Mutating a nanobody against a fungal autophagy-related protein

The target, an autophagy-related protein from Arthrodermataceae: MPSFKKNHSFERRKREASNTLQHQPDHIPLVCEKEENSDIVGVDCCKMLVPKELLVGQLMHVLRDRLKLPPEKALFILINNQLPSNSSLLSTVYDTHKDEDGFLYVKFMGENTFGTPGEK

The starting nanobody: EVQLVESGGGLVQAGGSLRLSCAASGFTLSNFAMDWYRQAPGKQRVVVASISRSGGTLYSNSVKGRFTISRDNAKNTVYLQMNSLKPEDTAVYYCAALGINPYGVIELYWGQGTQVTVSS

Predicted starting complex, target first:
Amino acid sequence: MPSFKKNHSFERRKREASNTLQHQPDHIPLVCEKEENSDIVGVDCCKMLVPKELLVGQLMHVLRDRLKLPPEKALFILINNQLPSNSSLLSTVYDTHKDEDGFLYVKFMGENTFGTPGEK
Amino acid sequence: EVQLVESGGGLVQAGGSLRLSCAASGFTLSNFAMDWYRQAPGKQRVVVASISRSGGTLYSNSVKGRFTISRDNAKNTVYLQMNSLKPEDTAVYYCAALGINPYGVIELYWGQGTQVTVSS
Repeated sequence: MPSFKKNHSFERRKREASNTLQHQPDHIPLVCEKEENSDIVGVDCCKMLVPKELLVGQLMHVLRDRLKLPPEKALFILINNQLPSNSSLLSTVYDTHKDEDGFLYVKFMGENTFGTPGEK
Repeated sequence: EVQLVESGGGLVQAGGSLRLSCAASGFTLSNFAMDWYRQAPGKQRVVVASISRSGGTLYSNSVKGRFTISRDNAKNTVYLQMNSLKPEDTAVYYCAALGINPYGVIELYWGQGTQVTVSS
């Protein structure tokens, strides 16, 4: 269960997402959370407003830059437990995969978590 | 007024080189991560090269070893040196600037694109 959902009621999350969409209609409300077992250091969770025209690959670049990941460190993201195409528009992903509360939830992780076969 | 302006595209024979420039105005490039994307006719726009604020670089597998991204923050410009060009490198090349403010709002700017055509 995402940490943001555990710490905020559904009604509060829905109100916040609705306010964002009303006041910044060119942006998507998004929550990025680190996968529990990932060894990526730094921020575990961040709330973002992303432009509708942003590509998934560009979100990845912003995350790498914000996390200060060196080029040799791998970064992976999952949305609804699926690996999105880097060429996908965030607006298209949002329309398909947004939560009932109006946020798009993105899990991020490093190589130790994503590439490990047979792990929990 | 924010602008990214690409230049340096053109027609070149296979095996040749071109250097693309992307000049920023209306904002300070050093505060942004920068990407080069390309779009071949009938294809999706895909990332070619990325450079972080600190200078870390990433390349797509199709261009690694042939292309070099660099930034000159004093000139507010990012470059793409393209060597050993192949016909499959033919595309419109776009630069993009990616920033995030302290409130988590992502800023995205695209250039207008510059055509690169590689003849066999």

The site has two main parts. The nanobody's CDR3 pairs its backbone with a target strand at Leu49 and covers a hydrophobic patch of Met48, Val50, Pro51, Leu54 and Val62. CDR1 and CDR2 meet a target helix bearing His61, Arg64 and Asp65. Numbering is sequential along each chain. All structures and mutation effects here are inferred from computer predictions, not measured. Each mutant is built on, and compared with, the best design so far, called the working design.

A33V/S52T changes binder Ala33, which rests on target His61 and Asp65, and binder Ser52, which grazes both. The predicted effect is positive, and this becomes the working design. Both new side chains sit against Asp65, while binder positions 33 and 98 lose contact with His61. Small branched residues may fill the space beside the helix better, though neither mutation can be credited alone.

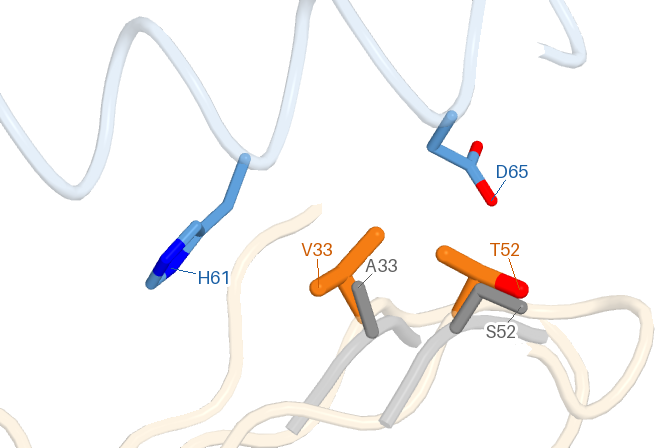
A33V/S52T beside target His61 and Asp65, with old side chains in gray, new ones in orange and target residues in blue. Here and below, any dashes link polar atoms that lie close in one sampled model; the text goes by what most predictions agree on, which may be fewer bonds.

S54K/V105W replaces a serine at the edge of target Asp65 and a valine lying on target Leu49. The predicted effect is strongly negative. The lysine finds no lasting partner, while the tryptophan keeps Leu49 and reaches target Gln24. These contacts do not explain so large a loss.

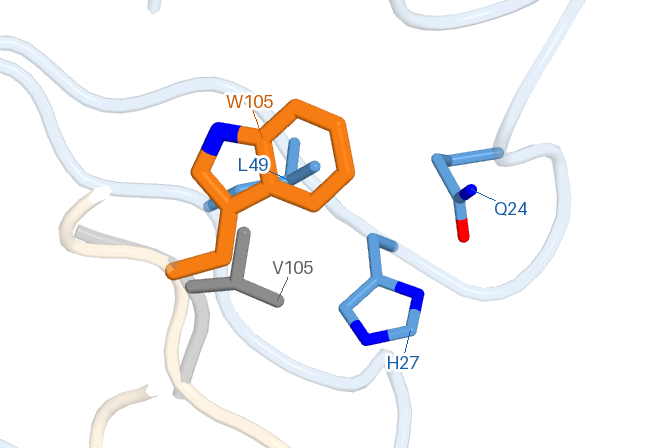
V105W with target Gln24, His27 and Leu49.

V33A/V105I/E107F/L108V alters the valines on target Asp65 and Leu49, a glutamate skimming target Pro51, and a leucine covering target Pro51, Glu53 and Leu54. The set has a large negative predicted effect. Binder Ile105 keeps its contact, but Ala33 and Phe107 hold none steadily, and Val108 reaches only target Pro51. Shortening positions 33 and 108 probably costs useful packing.

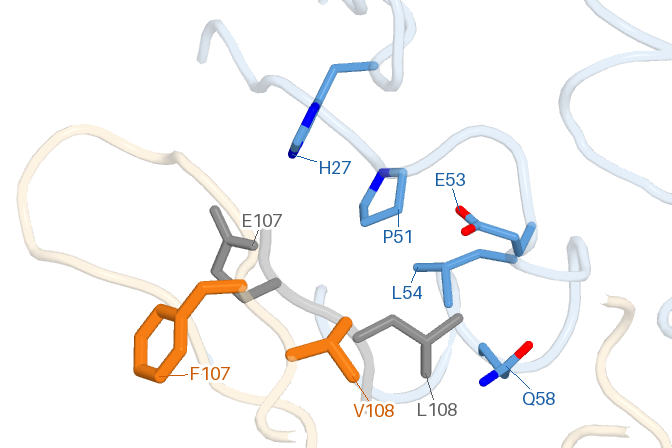
L108V/E107F near target Pro51, Glu53 and Leu54.

In D35N/S50Y/L58K/I106S, the original aspartate and serine meet target His61, the leucine touches target Arg64 and Pro71, and the isoleucine spans the hydrophobic patch. The prediction is sharply negative, with no reliable placement of the nanobody. A small polar serine would leave the patch poorly covered, one plausible cause among several.

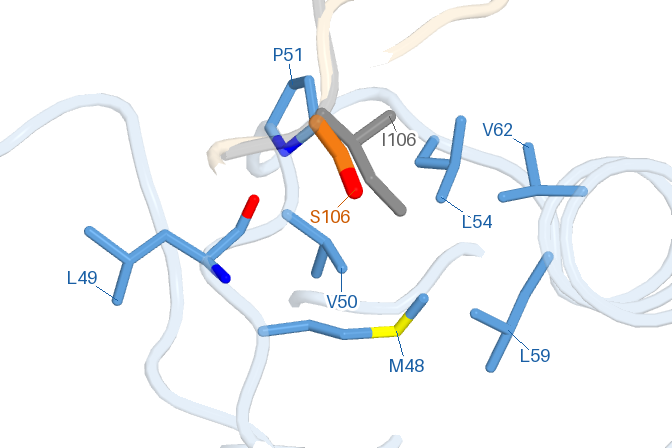
I106S laid onto the working design's pose, among target Met48, Val50, Leu54 and Val62.

R53N/G56V/L58W/L108Y changes the arginine salt-bridged to target Asp65, a glycine near target Pro71, and the leucines on target Arg64 and Leu54. Its predicted effect is very negative. No dependable complex emerges; losing the charge pair and accommodating two larger aromatic side chains may both contribute.

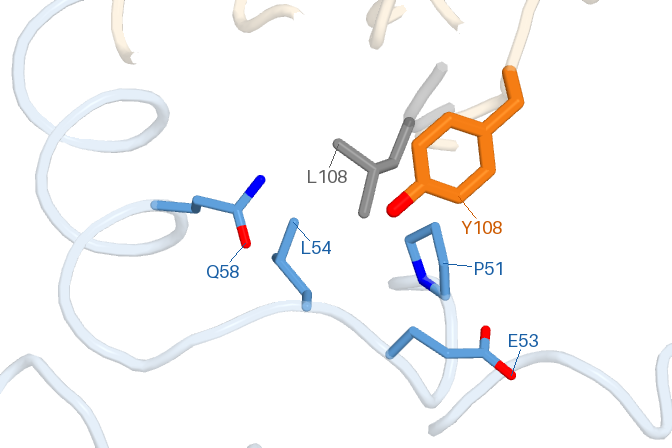
L108Y with target Pro51, Glu53, Leu54 and Gln58.

D35L/S50V/G56N/L58K involves two residues facing target His61, the glycine near target Pro71, and the leucine on target Arg64 and Pro71. Here the predicted effect is negative. Binder Leu35 and Val50 touch the histidine, but the aspartate's hydrogen bond to it is gone. Binder Asn56 reaches the proline, while Lys58 has no stable contact, perhaps because it is repelled by the target's arginine.

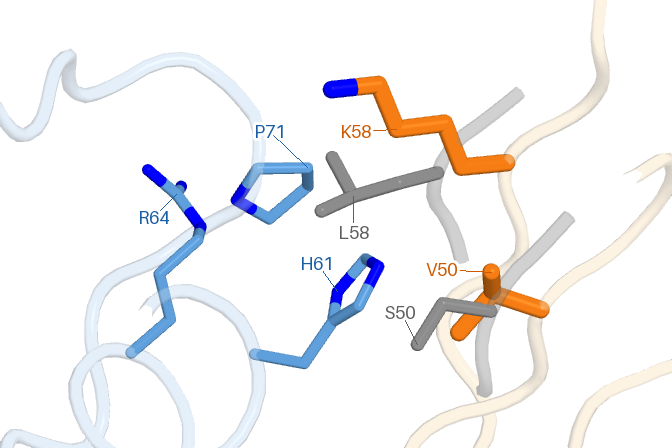
L58K/S50V near target His61, Arg64 and Pro71.

D35T/G56K/V105A/L108F changes that same aspartate and glycine, plus the valine on target Leu49 and the leucine over target Pro51, Glu53 and Leu54. The computed result is strongly negative, and the binding pose becomes uncertain. Shorter side chains at binder positions 35 and 105 could loosen both halves of the site at once.

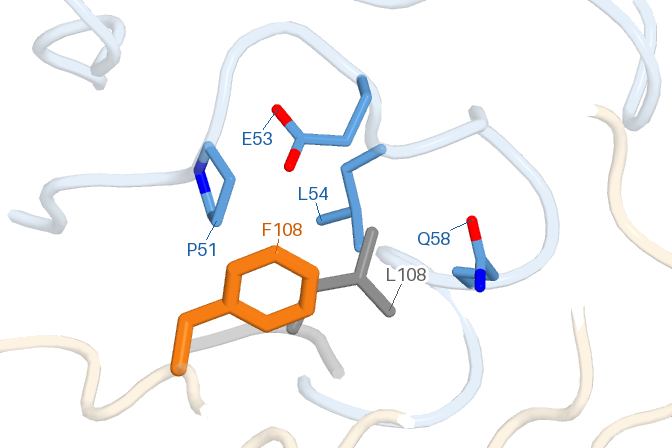
L108F beside target Pro51, Glu53 and Leu54.

R53I/I100L replaces the arginine paired with target Asp65 and an isoleucine touching target Arg66. The pair has a negative predicted effect. Binder Leu100 adds a contact with target Val62. Binder Ile53 retains packing and the backbone hydrogen bond to the aspartate, but cannot form a salt bridge, and neighbouring Thr52 loses its contact. The missing charge is the likeliest cause.

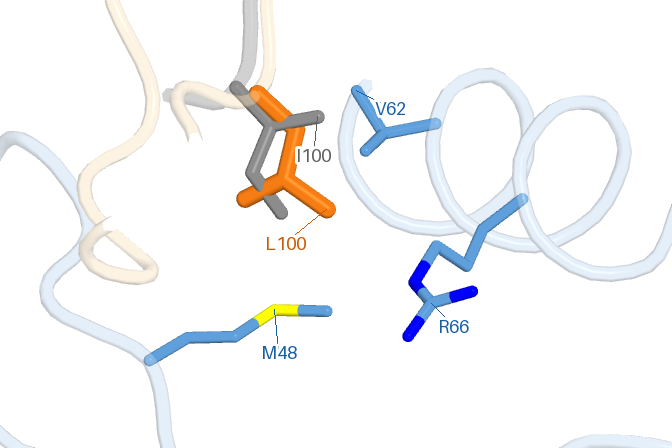
I100L with target Met48, Val62 and Arg66.

R53Y/L58D/L98Y/V105L alters the residues on target Asp65, on Arg64 and Pro71, on Gln58 and Val62, and on Leu49, respectively. A large negative effect is predicted. The salt bridge disappears, as does the packing at binder position 58. Binder Tyr98 gains a hydrogen bond to target His61 while binder Asp35 loses its own, suggesting that the new bond merely displaces an existing one.

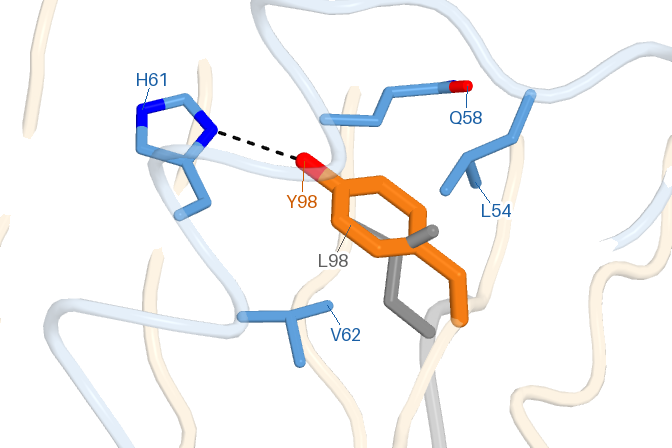
L98Y among target Gln58, His61 and Val62.

S54G/G56V/I100L/V105I changes two residues that only brush target Asp65 and Pro71, and two that rest on target Arg66 and Leu49. The predicted effect is positive, so all four mutations join the working design. Binder Val56 now lies against target Pro70 and Pro71, and binder Leu100 bridges target Met48, Val62 and Arg66. The other two positions keep similar contacts. Broader hydrophobic packing with the salt bridge intact probably explains the gain. Three of these mutations appeared earlier in losing mutants, so a group's outcome need not apply to each member.

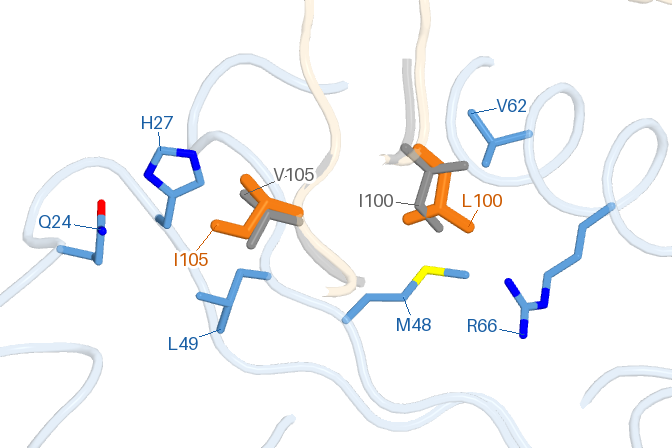
I100L/V105I with target Met48, Leu49, Val62 and Arg66.

L98Y/L108D replaces one leucine on target Gln58 and Val62 and another on target Glu53 and Leu54. The prediction turns strongly negative, without a trustworthy pose. The tyrosine may crowd the helix, and the aspartate would bring a like charge close to Glu53.

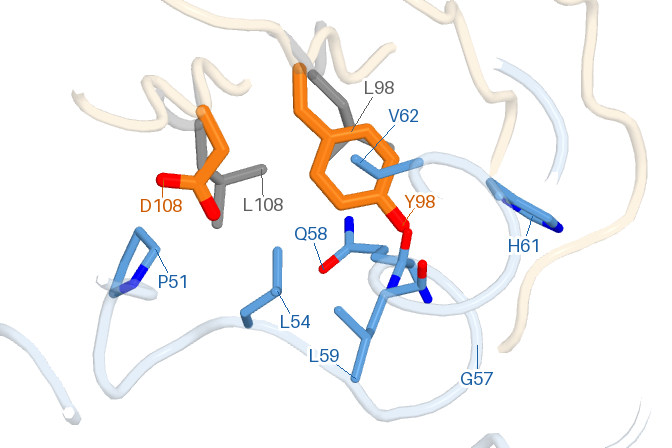
L98Y/L108D overlaid on the working design's pose, near target Leu54, Gln58, His61 and Val62.

V33T/D35G/L100A/I106T changes the valine on target Asp65, the aspartate bonded to target His61, and two residues sharing target Met48 and Val62. Their combined predicted effect is very negative. The nanobody has no convincing position, plausibly because the mutations remove both a hydrogen bond and much hydrophobic surface.

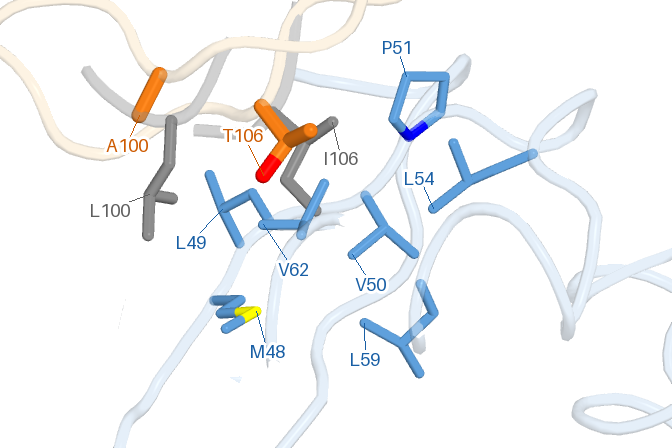
I106T/L100A placed on the working design's pose, with target Met48, Val50, Leu54 and Val62.

T52D/I106M swaps the threonine against target Asp65 and the isoleucine in the hydrophobic patch. The effect is predicted to be strongly negative. Binder Asp52 sits near the like-charged target Asp65, and binder Met106 misses target Leu54. The pose shifts, and the hydrogen bond from binder Asp35 moves from target His61 to Gln58. Repulsion and altered packing could each be responsible.

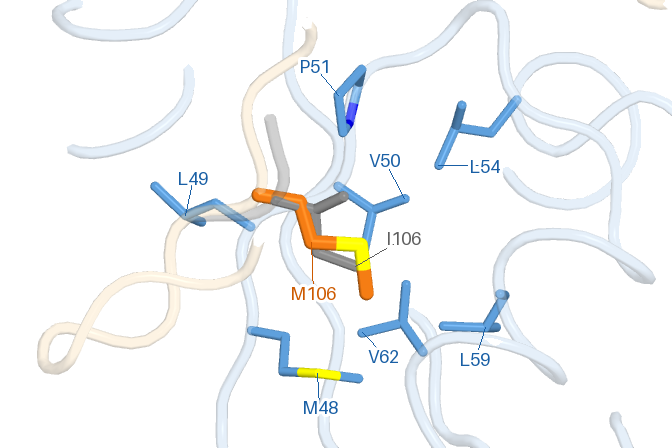
I106M among target Met48, Val50, Pro51, Leu54 and Val62.

V33Q/R53E changes two residues that contact target Asp65, one through the salt bridge. This gives a large negative predicted effect and no well-defined complex. Glutamate would turn attraction into repulsion, and glutamine may be too long for the valine's space.

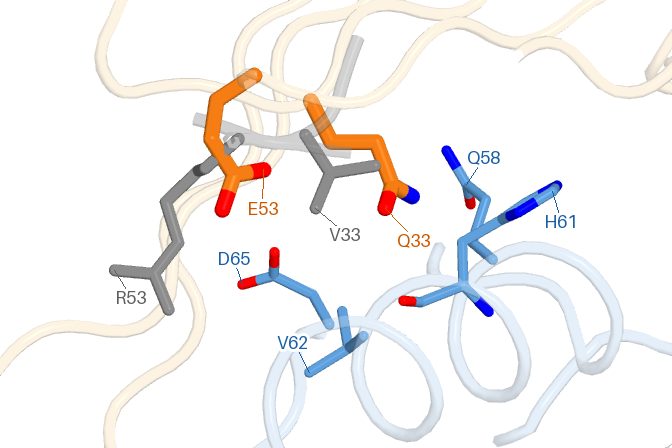
V33Q/R53E near target His61, Val62 and Asp65.

D35H/T52N/L58W/G104L replaces the residues on target His61, Asp65 and Arg64, along with a glycine whose backbone pairs with target Leu49. The modelled effect is sharply negative. Binder Leu104 preserves that pairing and touches target Met48, but the other three new residues make little or no contact. Binder Arg53 also loses its backbone hydrogen bond. A weaker hold on the helix seems to outweigh the added contact.

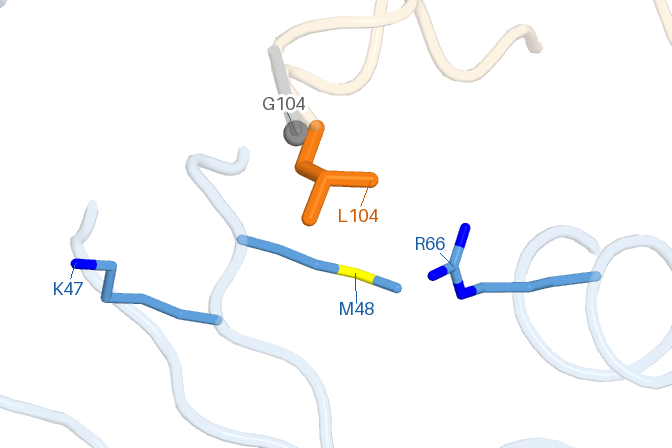
G104L with target Lys47, Met48 and Arg66.

S50H/T52V/L100Y/I105L alters the serine on target His61, the threonine on Asp65, the leucine across Met48, Val62 and Arg66, and the isoleucine on Leu49. The predicted effect is negative by a wide margin. Three positions keep their partners, but binder Tyr100 gives up the leucine's contacts to hydrogen-bond with target Asp65. That bond is probably poor compensation for the lost packing.

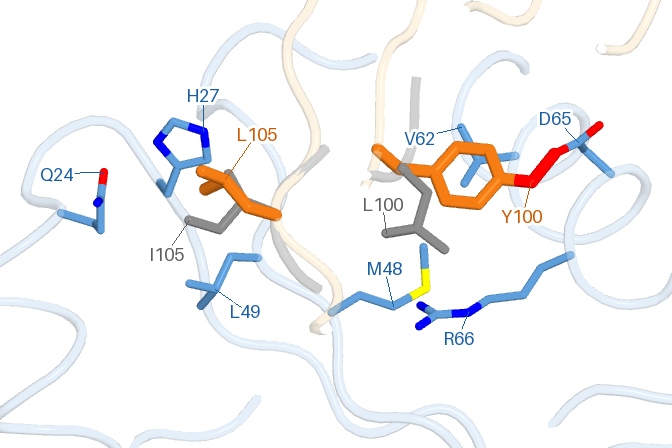
L100Y/I105L with target Met48, Leu49, Val62, Asp65 and Arg66.

T52A/I106L changes the threonine touching target Asp65 and the isoleucine covering the hydrophobic patch. A strongly negative effect is computed. Binder Leu106 keeps its backbone pairing but loses target Met48 and Leu54, and binder Ala52 touches target His61 instead of Asp65. The pose shifts with the same side effects as in T52D/I106M, now without added charge, which suggests that shape matters at one or both positions.

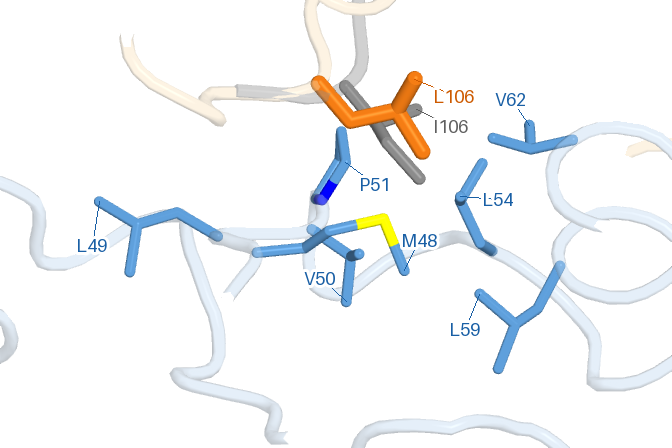
I106L among target Met48, Val50, Leu54 and Val62.

L100W/G104I replaces the leucine on target Met48, Val62 and Arg66 and the glycine paired with target Leu49. In the prediction, the effect is very negative. Binder Ile104 reaches target Lys47, but binder Trp100 and Ile106 lose target Met48 and Leu54, respectively. The extra bulk may keep CDR3 from seating fully.

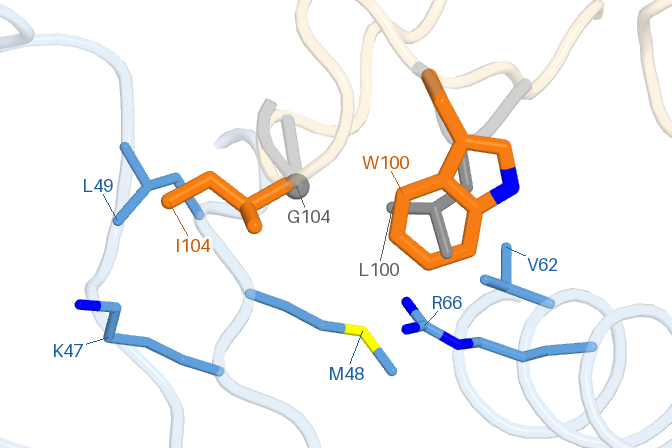
L100W/G104I beside target Lys47, Met48, Val62 and Arg66.

V33H/L58W/L98K/G104F changes the residues contacting target Asp65, Arg64, Gln58 with Val62, and the Leu49 backbone. The predicted effect is strongly negative, leaving the pose unresolved. Placing a lysine charge against hydrophobic Val62 could be costly, as could fitting three new aromatic side chains.

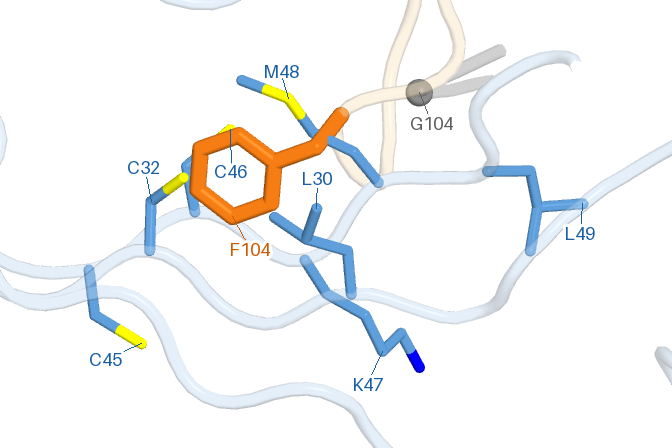
G104F superimposed on the working design's pose, near target Cys46, Lys47, Met48 and Leu49.

The best design overall carries A33V/S52T/S54G/G56V/I100L/V105I. Its predicted effect relative to the start is strongly positive, and its interface is modelled with confidence.

Its sequence: EVQLVESGGGLVQAGGSLRLSCAASGFTLSNFVMDWYRQAPGKQRVVVASITRGGVTLYSNSVKGRFTISRDNAKNTVYLQMNSLKPEDTAVYYCAALGLNPYGIIELYWGQGTQVTVSS

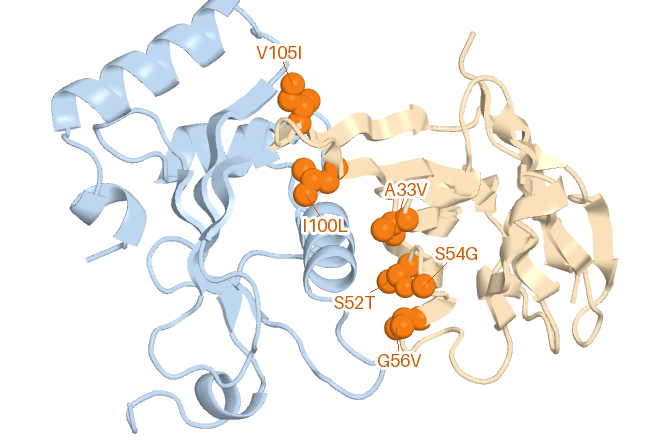
The final complex, with the target in pale blue, the binder in pale orange and side chains that differ from the start as orange spheres.

On the target's strand and hydrophobic patch, the predictions favor backbone pairing supported by medium-sized aliphatic side chains. Binder Gly104 and Ile106 pair with target Leu49, and Ile106 fills the patch, flanked by binder Leu98, Leu100, Ile105 and Leu108. Along the helix, they favor binder Asp35 bonded to target His61, and positively charged binder Arg53 with compact Val33 and Thr52 around target Asp65. Binder Val56 and Leu58 add nonpolar contact with target Pro70, Pro71 and Arg64. Framework Tyr37 and Trp110 touch target Gln58 but were never varied.

The predictions disfavor acidic residues facing target Asp65 or Glu53, aromatic replacements in CDR3, loss of the salt bridge or the His61 hydrogen bond, and even close substitutes for binder Ile106. Because every mutant combines mutations, these preferences are inferred from recurring patterns rather than isolated tests.